An arginine on a helix lies at the heart of this site on a Streptomyces phosphopantetheine-binding protein, where it meets both chains of an antibody Fv.

Target sequence: MTFDELKNLLVSLGLDPAEITPESTREEAGLDSLLLTELALVLRKERGIPVPEEELYAAPTVAAIEGLVARYAAVA

Starting design: VH: QVQLQESGPGLVKPSQTLSLTCSFSGFSLSTSGMGVGWIRQPSGKGLEWLAHIDWDDDKAYNPSLKSRLTISKDTSKNQVSLKITSVTAADTAVYFCARIGFQSLSLDSWGQGTLVTVSS VL: DIQMTQSTSSLSASVGDRVTITCRASQSIIVNLNWYQQKPGKAVKLLIYIASTLQSGVPSRFSGSGSGTDYTLTISSLQQEDFATYFCQQGFDDSLTFGQGTKLEIK

Structure prediction before any mutation:
Amino acid sequence: MTFDELKNLLVSLGLDPAEITPESTREEAGLDSLLLTELALVLRKERGIPVPEEELYAAPTVAAIEGLVARYAAVA
Amino acid sequence: QVQLQESGPGLVKPSQTLSLTCSFSGFSLSTSGMGVGWIRQPSGKGLEWLAHIDWDDDKAYNPSLKSRLTISKDTSKNQVSLKITSVTAADTAVYFCARIGFQSLSLDSWGQGTLVTVSS
Amino acid sequence: DIQMTQSTSSLSASVGDRVTITCRASQSIIVNLNWYQQKPGKAVKLLIYIASTLQSGVPSRFSGSGSGTDYTLTISSLQQEDFATYFCQQGFDDSLTFGQGTKLEIK
Repeated sequence: MTFDELKNLLVSLGLDPAEITPESTREEAGLDSLLLTELALVLRKERGIPVPEEELYAAPTVAAIEGLVARYAAVA
Repeated sequence: QVQLQESGPGLVKPSQTLSLTCSFSGFSLSTSGMGVGWIRQPSGKGLEWLAHIDWDDDKAYNPSLKSRLTISKDTSKNQVSLKITSVTAADTAVYFCARIGFQSLSLDSWGQGTLVTVSS
Repeated sequence: DIQMTQSTSSLSASVGDRVTITCRASQSIIVNLNWYQQKPGKAVKLLIYIASTLQSGVPSRFSGSGSGTDYTLTISSLQQEDFATYFCQQGFDDSLTFGQGTKLEIK
């Protein structure tokens, strides 16, 4: 999954594309705990990428989330 | 409080169909991220996952048993059912149902289990 | 298919002991590993999910660690109520494979 694909997914969950950069924190991008739960479910169910919510919560930036998604996708 | 309870026939003859029902309370399968699964344990042996069904009616089955298994749900009754066709003595086990959180595929609440014996 | 191996089927220990139970996956599951406790006559109980996260209501003497293929459940000071069988389970794919179990017995 590329950064642009992740960004499109985050926008589909309701996030503002202007706030989504690789350097954005979860707070800056608008990723609260409810949206992280939804992101984890969508990644597992729709993409087969089993990133747990706890790992997403620990990621400091959108770039860190992308790296996490890539690591899980490579093994899946 | 989340509770699950299995019900089944106790005794089933070889070649028949085993039907199990999981009745639960304290959650609903209308809730995103929730599912119910079936796990069995033969006497003195380990745990074997059989099938699960999620809030969107998507199903997964143990590949070694898939041709014999059917899982279904009735969301309004808070029930999940499992059928196992063509049973043999190898199907004798305690059968559990459990709630699945799909974020981690963890089984965070289990029923007490029901013993099913396959015997002539 | 992801195989989960608990190489020790039985352990003997005394109250107060530190106990370690291990689990190995046939491929990396990164951290998607859950631990369960089973006692006769009781419902199976989730202890640890995602390798190290303690389930609500589980005593703090239980802890989990590991990543990739190798995982450990630790009981820091064994209590009488901790004698049980412990199972690991991978939550990486939909096959939900369990380890064979490790029975913890009174020495």

Every structure and binding outcome described here is computed, with no experimental measurement behind it. Binder residues carry H: or L: for the heavy or light chain, and target residues have no prefix. Numbering runs sequentially along each chain.

At the start, that arginine, R44, forms hydrogen bonds with the backbone of both CDR3 loops, while its neighbor K45 pairs with aspartates in CDR-H2. Each step modifies the working design, meaning the best so far, and is compared with it.

## Step 1: H:S32K and L:I50W

H:S32 in CDR-H1 grazes L41, and L:I50 in CDR-L2 rests against P52. With H:S32K and L:I50W in place, the binder is predicted to fall far short of the working design. No reliable complex emerges. Tryptophan may be too large beside P52, but the two changes cannot be separated.

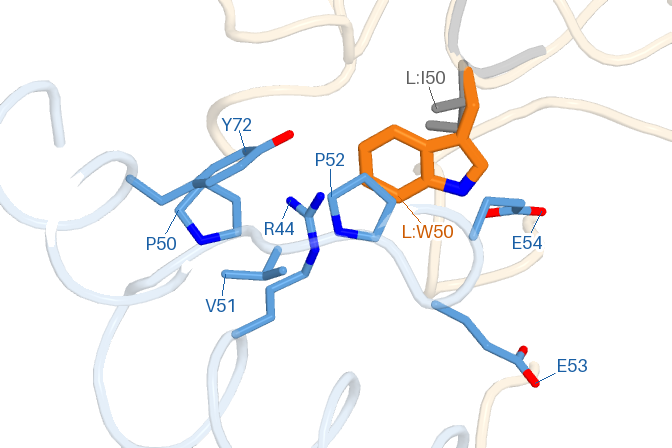
L:I50W is overlaid on the earlier pose near P52 and E54, with the old side chain gray, the new one orange and target residues blue. These views use one predicted model apiece and draw its polar contacts as dashes; some don't hold up in repeat predictions, and the text doesn't count them.

## Step 2: H:D56Y and L:F92G

H:D56 in CDR-H2 forms a salt bridge with K45. L:F92 in CDR-L3 lies against P50, V75 and A76, and its backbone bonds to R44. For predicted binding, H:D56Y with L:F92G is highly detrimental. The binder's placement becomes uncertain, plausibly through loss of the charge pair, the aromatic packing or both.

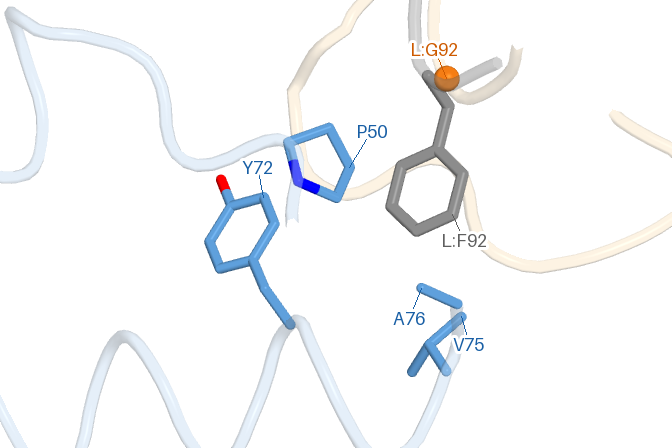
L:F92G is overlaid on the earlier pose beside P50, Y72, V75 and A76.

## Step 3: H:W55T

H:W55 in CDR-H2 covers L41 and K45. Relative to the working design, H:W55T greatly weakens the modelled association, leaving no dependable pose. Threonine is probably too small to replace an indole ring spread across the leucine and the lysine's hydrocarbon stem.

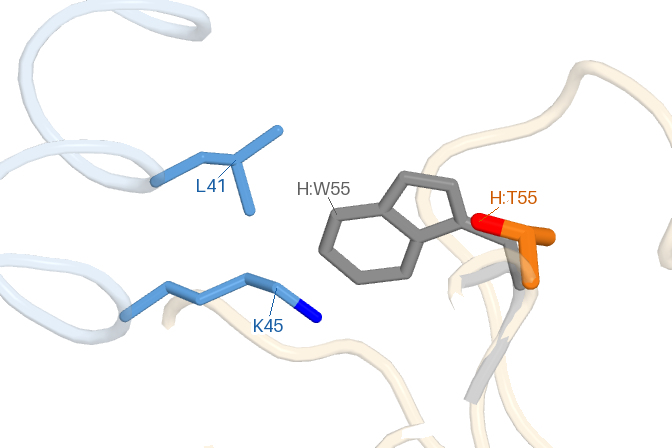
H:W55T is superimposed on the earlier pose next to L41 and K45.

## Step 4: L:Q27L and L:Y49F

L:Q27 in CDR-L1 makes no lasting target contact, while the framework residue L:Y49 leans on E54. With L:Q27L and L:Y49F, the binder is expected to perform far worse than the working design, and its position is unresolved. The tyrosine hydroxyl might suit the acidic E54, but neither change is tested alone.

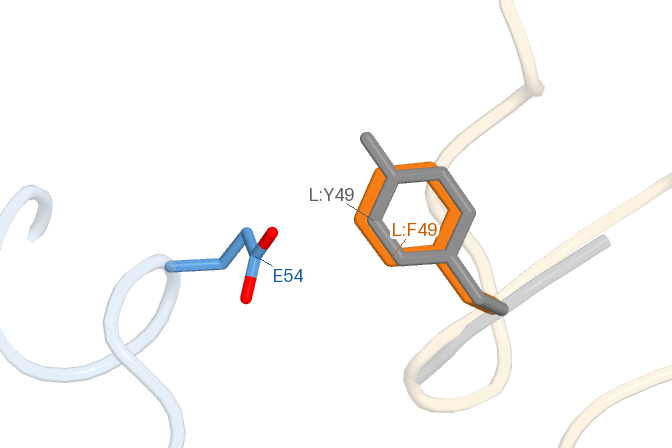
L:Y49F is shown beside E54.

## Step 5: L:G91W

L:G91 in CDR-L3 hydrogen-bonds to R44 through its backbone. For computed binding, L:G91W is severely harmful, and no convincing complex forms. Glycine may allow a close approach or a loop conformation that tryptophan prevents.

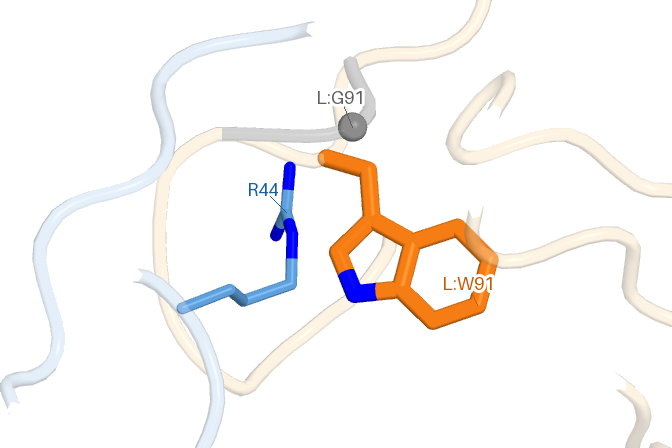
L:G91W is overlaid on the earlier pose near R44.

## Step 6: L:I30L

L:I30 in CDR-L1 nestles against the helical residues R71, Y72 and V75. Compared with the working design, still the starting sequence, L:I30L sharply weakens the predicted association. The variant cannot be placed reliably. Since leucine keeps the size and hydrophobicity, the fit may depend on where the side chain branches.

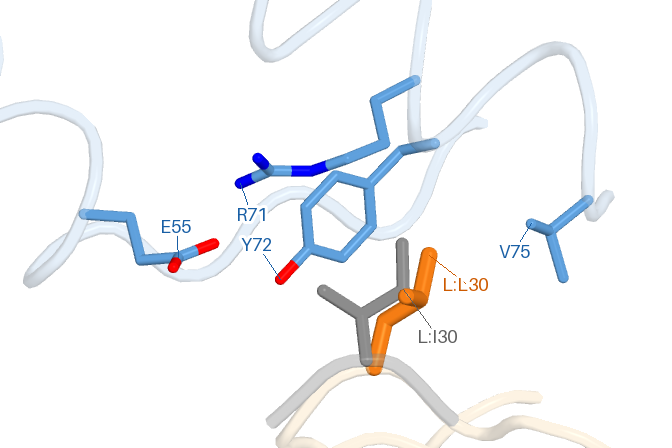
L:I30L is shown among E55, R71, Y72 and V75.

## Step 7: H:S32R and H:Q103V

H:S32 only brushes L41, while H:Q103 in CDR-H3 lies against T37 and L41. With H:S32R and H:Q103V in place, the binder is predicted to outbind the working design, and both are carried forward.

H:R32 forms a salt bridge with E38, H:V103 settles against A40, L41, P52 and E53, and L:I50 gains contact with E54. The new charge pair, the compact valine on a largely nonpolar patch, or both could account for the gain. Lysine at H:32 offered the same charge in step 1, so that loss may reflect its different geometry or the accompanying L:I50W.

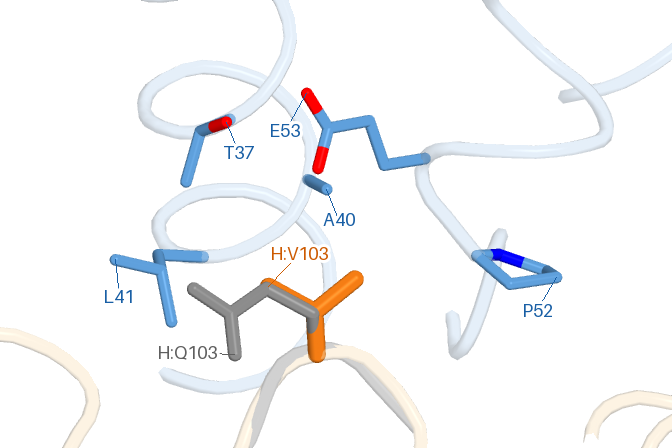
H:Q103V is shown with T37, A40, L41, P52 and E53.

## Step 8: L:G91I

This change returns to L:G91, whose backbone bonds to R44. For modelled binding, L:G91I is strongly detrimental and yields no trustworthy pose. Together with step 5, it suggests that this position cannot accommodate bulk or needs glycine's backbone freedom.

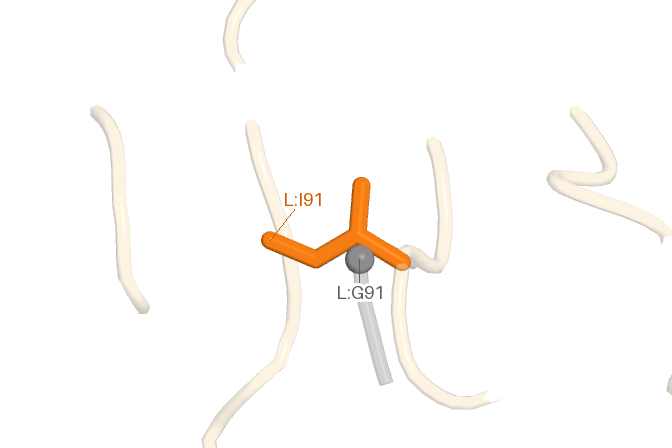
L:G91I is overlaid on the earlier pose, with no target residue close enough to draw.

## Step 9: L:I30L and L:V31M

In CDR-L1, L:I30 contacts R71, Y72 and V75, and L:V31 touches E55. Relative to the working design, L:I30L with L:V31M greatly weakens the computed association, and the interface is left undefined. L:I30L was damaging alone in step 6 and may suffice here, so the effect of methionine is unknown.

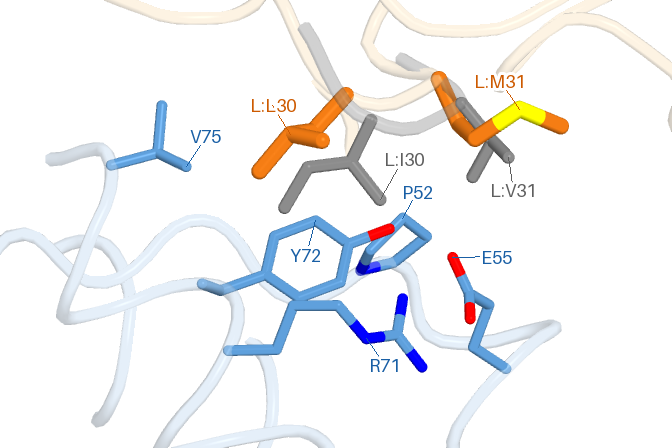
L:I30L and L:V31M are shown near P52, E55, R71, Y72 and V75.

## Step 10: H:D54A and L:I30V

H:D54 in CDR-H2 pairs with K45, and L:I30 sits against R71, Y72 and V75. With H:D54A and L:I30V, the binder is predicted to trail the working design by a wide margin. No settled pose results. Alanine removes a charge, and valine keeps isoleucine's branching but shortens its reach, so either could be responsible.

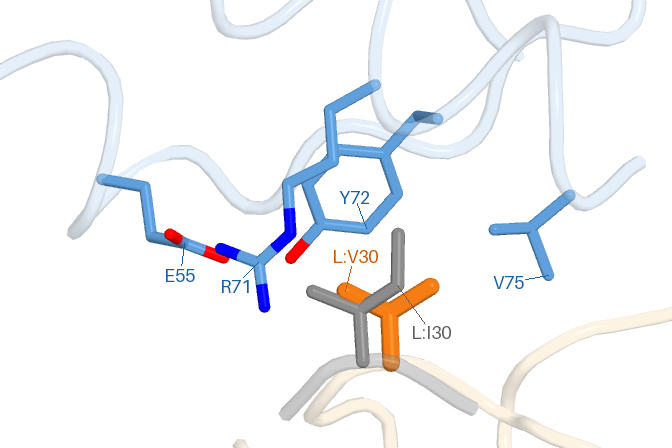
L:I30V is shown beside E55, R71, Y72 and V75.

## Step 11: H:G33R and L:N32Q

H:G33 in CDR-H1 skims L41. In the working design, L:N32 in CDR-L1 hydrogen-bonds to Y72 and the backbone of P50. For expected binding, H:G33R with L:N32Q is very unfavorable, and the complex is poorly determined. The longer glutamine may misplace its amide, or arginine may crowd the heavy-chain loop.

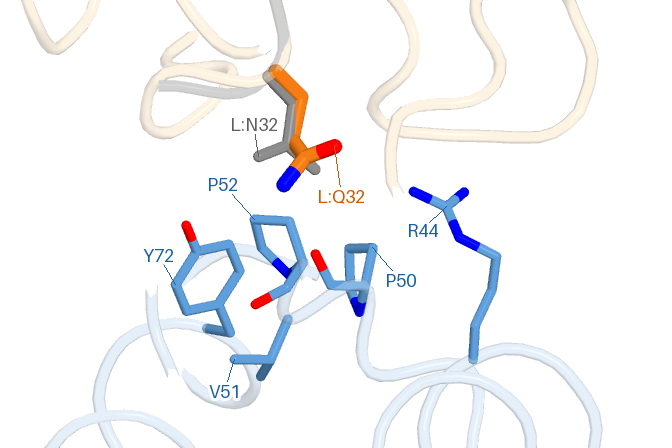
L:N32Q is superimposed on the earlier pose near R44, P50 and Y72.

## Step 12: H:D58A and L:D94L

H:D58 in CDR-H2 forms a salt bridge with K45, whereas L:D94 in CDR-L3 has no consistent target contact. Relative to the working design, H:D58A with L:D94L strengthens the predicted association, and both are kept.

H:A58 only grazes K45, as L:L94 does R44, so the contacts do not explain the gain. With H:D54 and H:D56 already beside K45, further negative charge may be unnecessary against this acidic target.

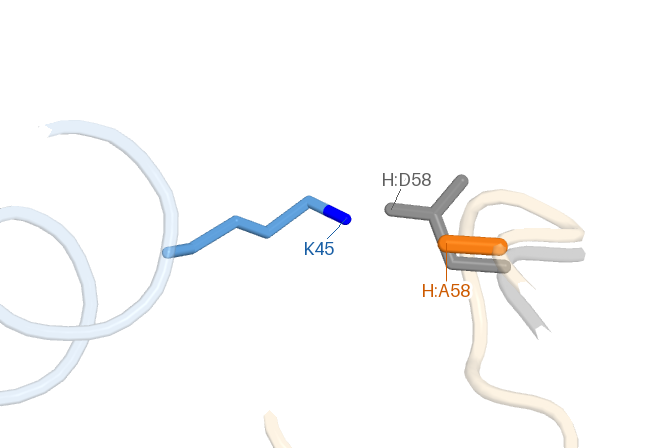
H:D58A is shown next to K45.

## Step 13: H:F102R

H:F102 in CDR-H3 bonds to R44 through its backbone. With H:F102R in place, the binder is computed to perform far below the working design, with no credible pose. The backbone bond alone does not explain this, although a positive side chain may be unwelcome near R44 and K45.

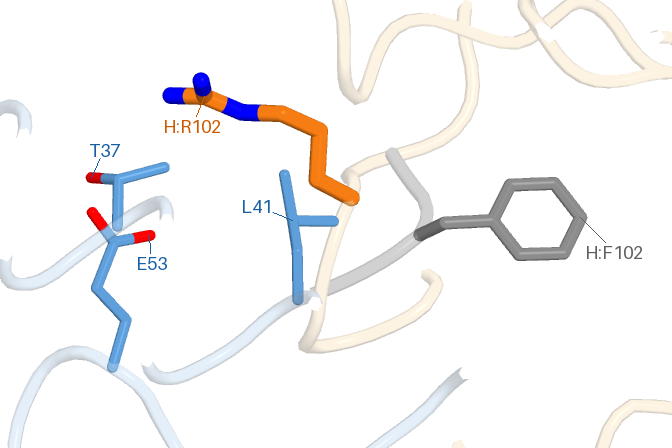
H:F102R is shown with T37, L41 and E53.

## Step 14: H:F102H and H:V103W

H:F102 and H:V103 both make backbone hydrogen bonds to R44, and the valine also fits against A40, L41, P52 and E53. For predicted binding, H:F102H with H:V103W is highly detrimental. The binder finds no clear position. Tryptophan may overfill the valine's space, and histidine, like arginine, may be too polar at H:102.

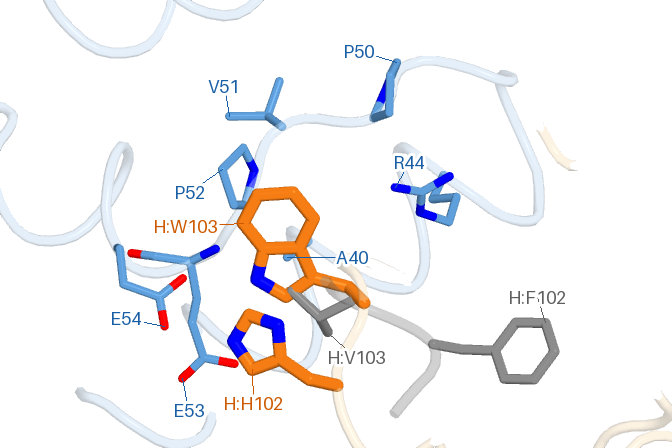
H:V103W and H:F102H are overlaid on the earlier pose near A40, R44, P52 and E53.

## Step 15: H:A60Y

H:A60 in CDR-H2 has no stable contact with the target. Compared with the working design, H:A60Y strengthens the modelled association and is retained.

H:Y60 hydrogen-bonds to K45, probably because the longer side chain brings a hydroxyl within reach. H:F102 now also presses against R44 and K45. Meanwhile, H:V103 loses contact with E53, and H:D56 gives up its packing against K45 but keeps the salt bridge.

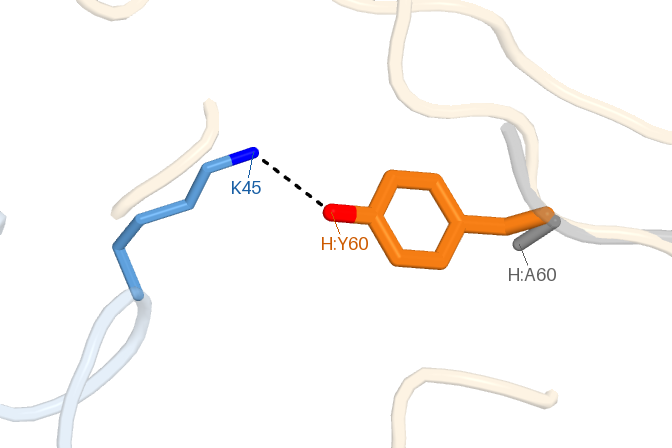
H:A60Y is shown beside K45.

## The resulting design

The best design overall comes from step 15: VH: QVQLQESGPGLVKPSQTLSLTCSFSGFSLSTRGMGVGWIRQPSGKGLEWLAHIDWDDAKYYNPSLKSRLTISKDTSKNQVSLKITSVTAADTAVYFCARIGFVSLSLDSWGQGTLVTVSS VL: DIQMTQSTSSLSASVGDRVTITCRASQSIIVNLNWYQQKPGKAVKLLIYIASTLQSGVPSRFSGSGSGTDYTLTISSLQQEDFATYFCQQGFDLSLTFGQGTKLEIK

It carries H:S32R, H:D58A, H:A60Y, H:Q103V and L:D94L. It is predicted to bind far better than the start, through a confidently modelled interface.

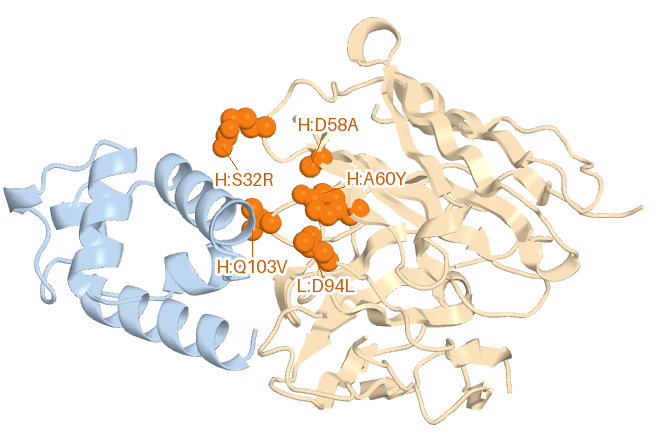
The whole final complex is shown with the target pale blue, the binder pale orange and the side chains that differ from the start as orange spheres.

## What the target wants

The predictions favor a binder that holds R44 with the backbones of H:F102, H:V103, L:G91 and L:F92, with H:L105 alongside. Around K45 they favor aspartates at H:54 and H:56, a broad aromatic ring at H:55 and tyrosine at H:60. Arginine at H:32, facing E38, and a compact hydrophobic residue at H:103 are supported as a pair, as are uncharged residues at H:58 and L:94.

On the light chain, the favored interface keeps isoleucine at L:30 and phenylalanine at L:92 against the region around Y72 and V75. It also keeps the short amide of L:N32 at the P50 backbone, L:Y49 on E54 and L:I50 on P52.

The clearest things to avoid, each tested alone, are bulk at L:91, a small residue such as threonine at H:55, arginine at H:102 and even leucine at L:30. Tryptophan at L:50 or H:103 also looks unfavorable in the predictions, though that evidence comes only from paired changes.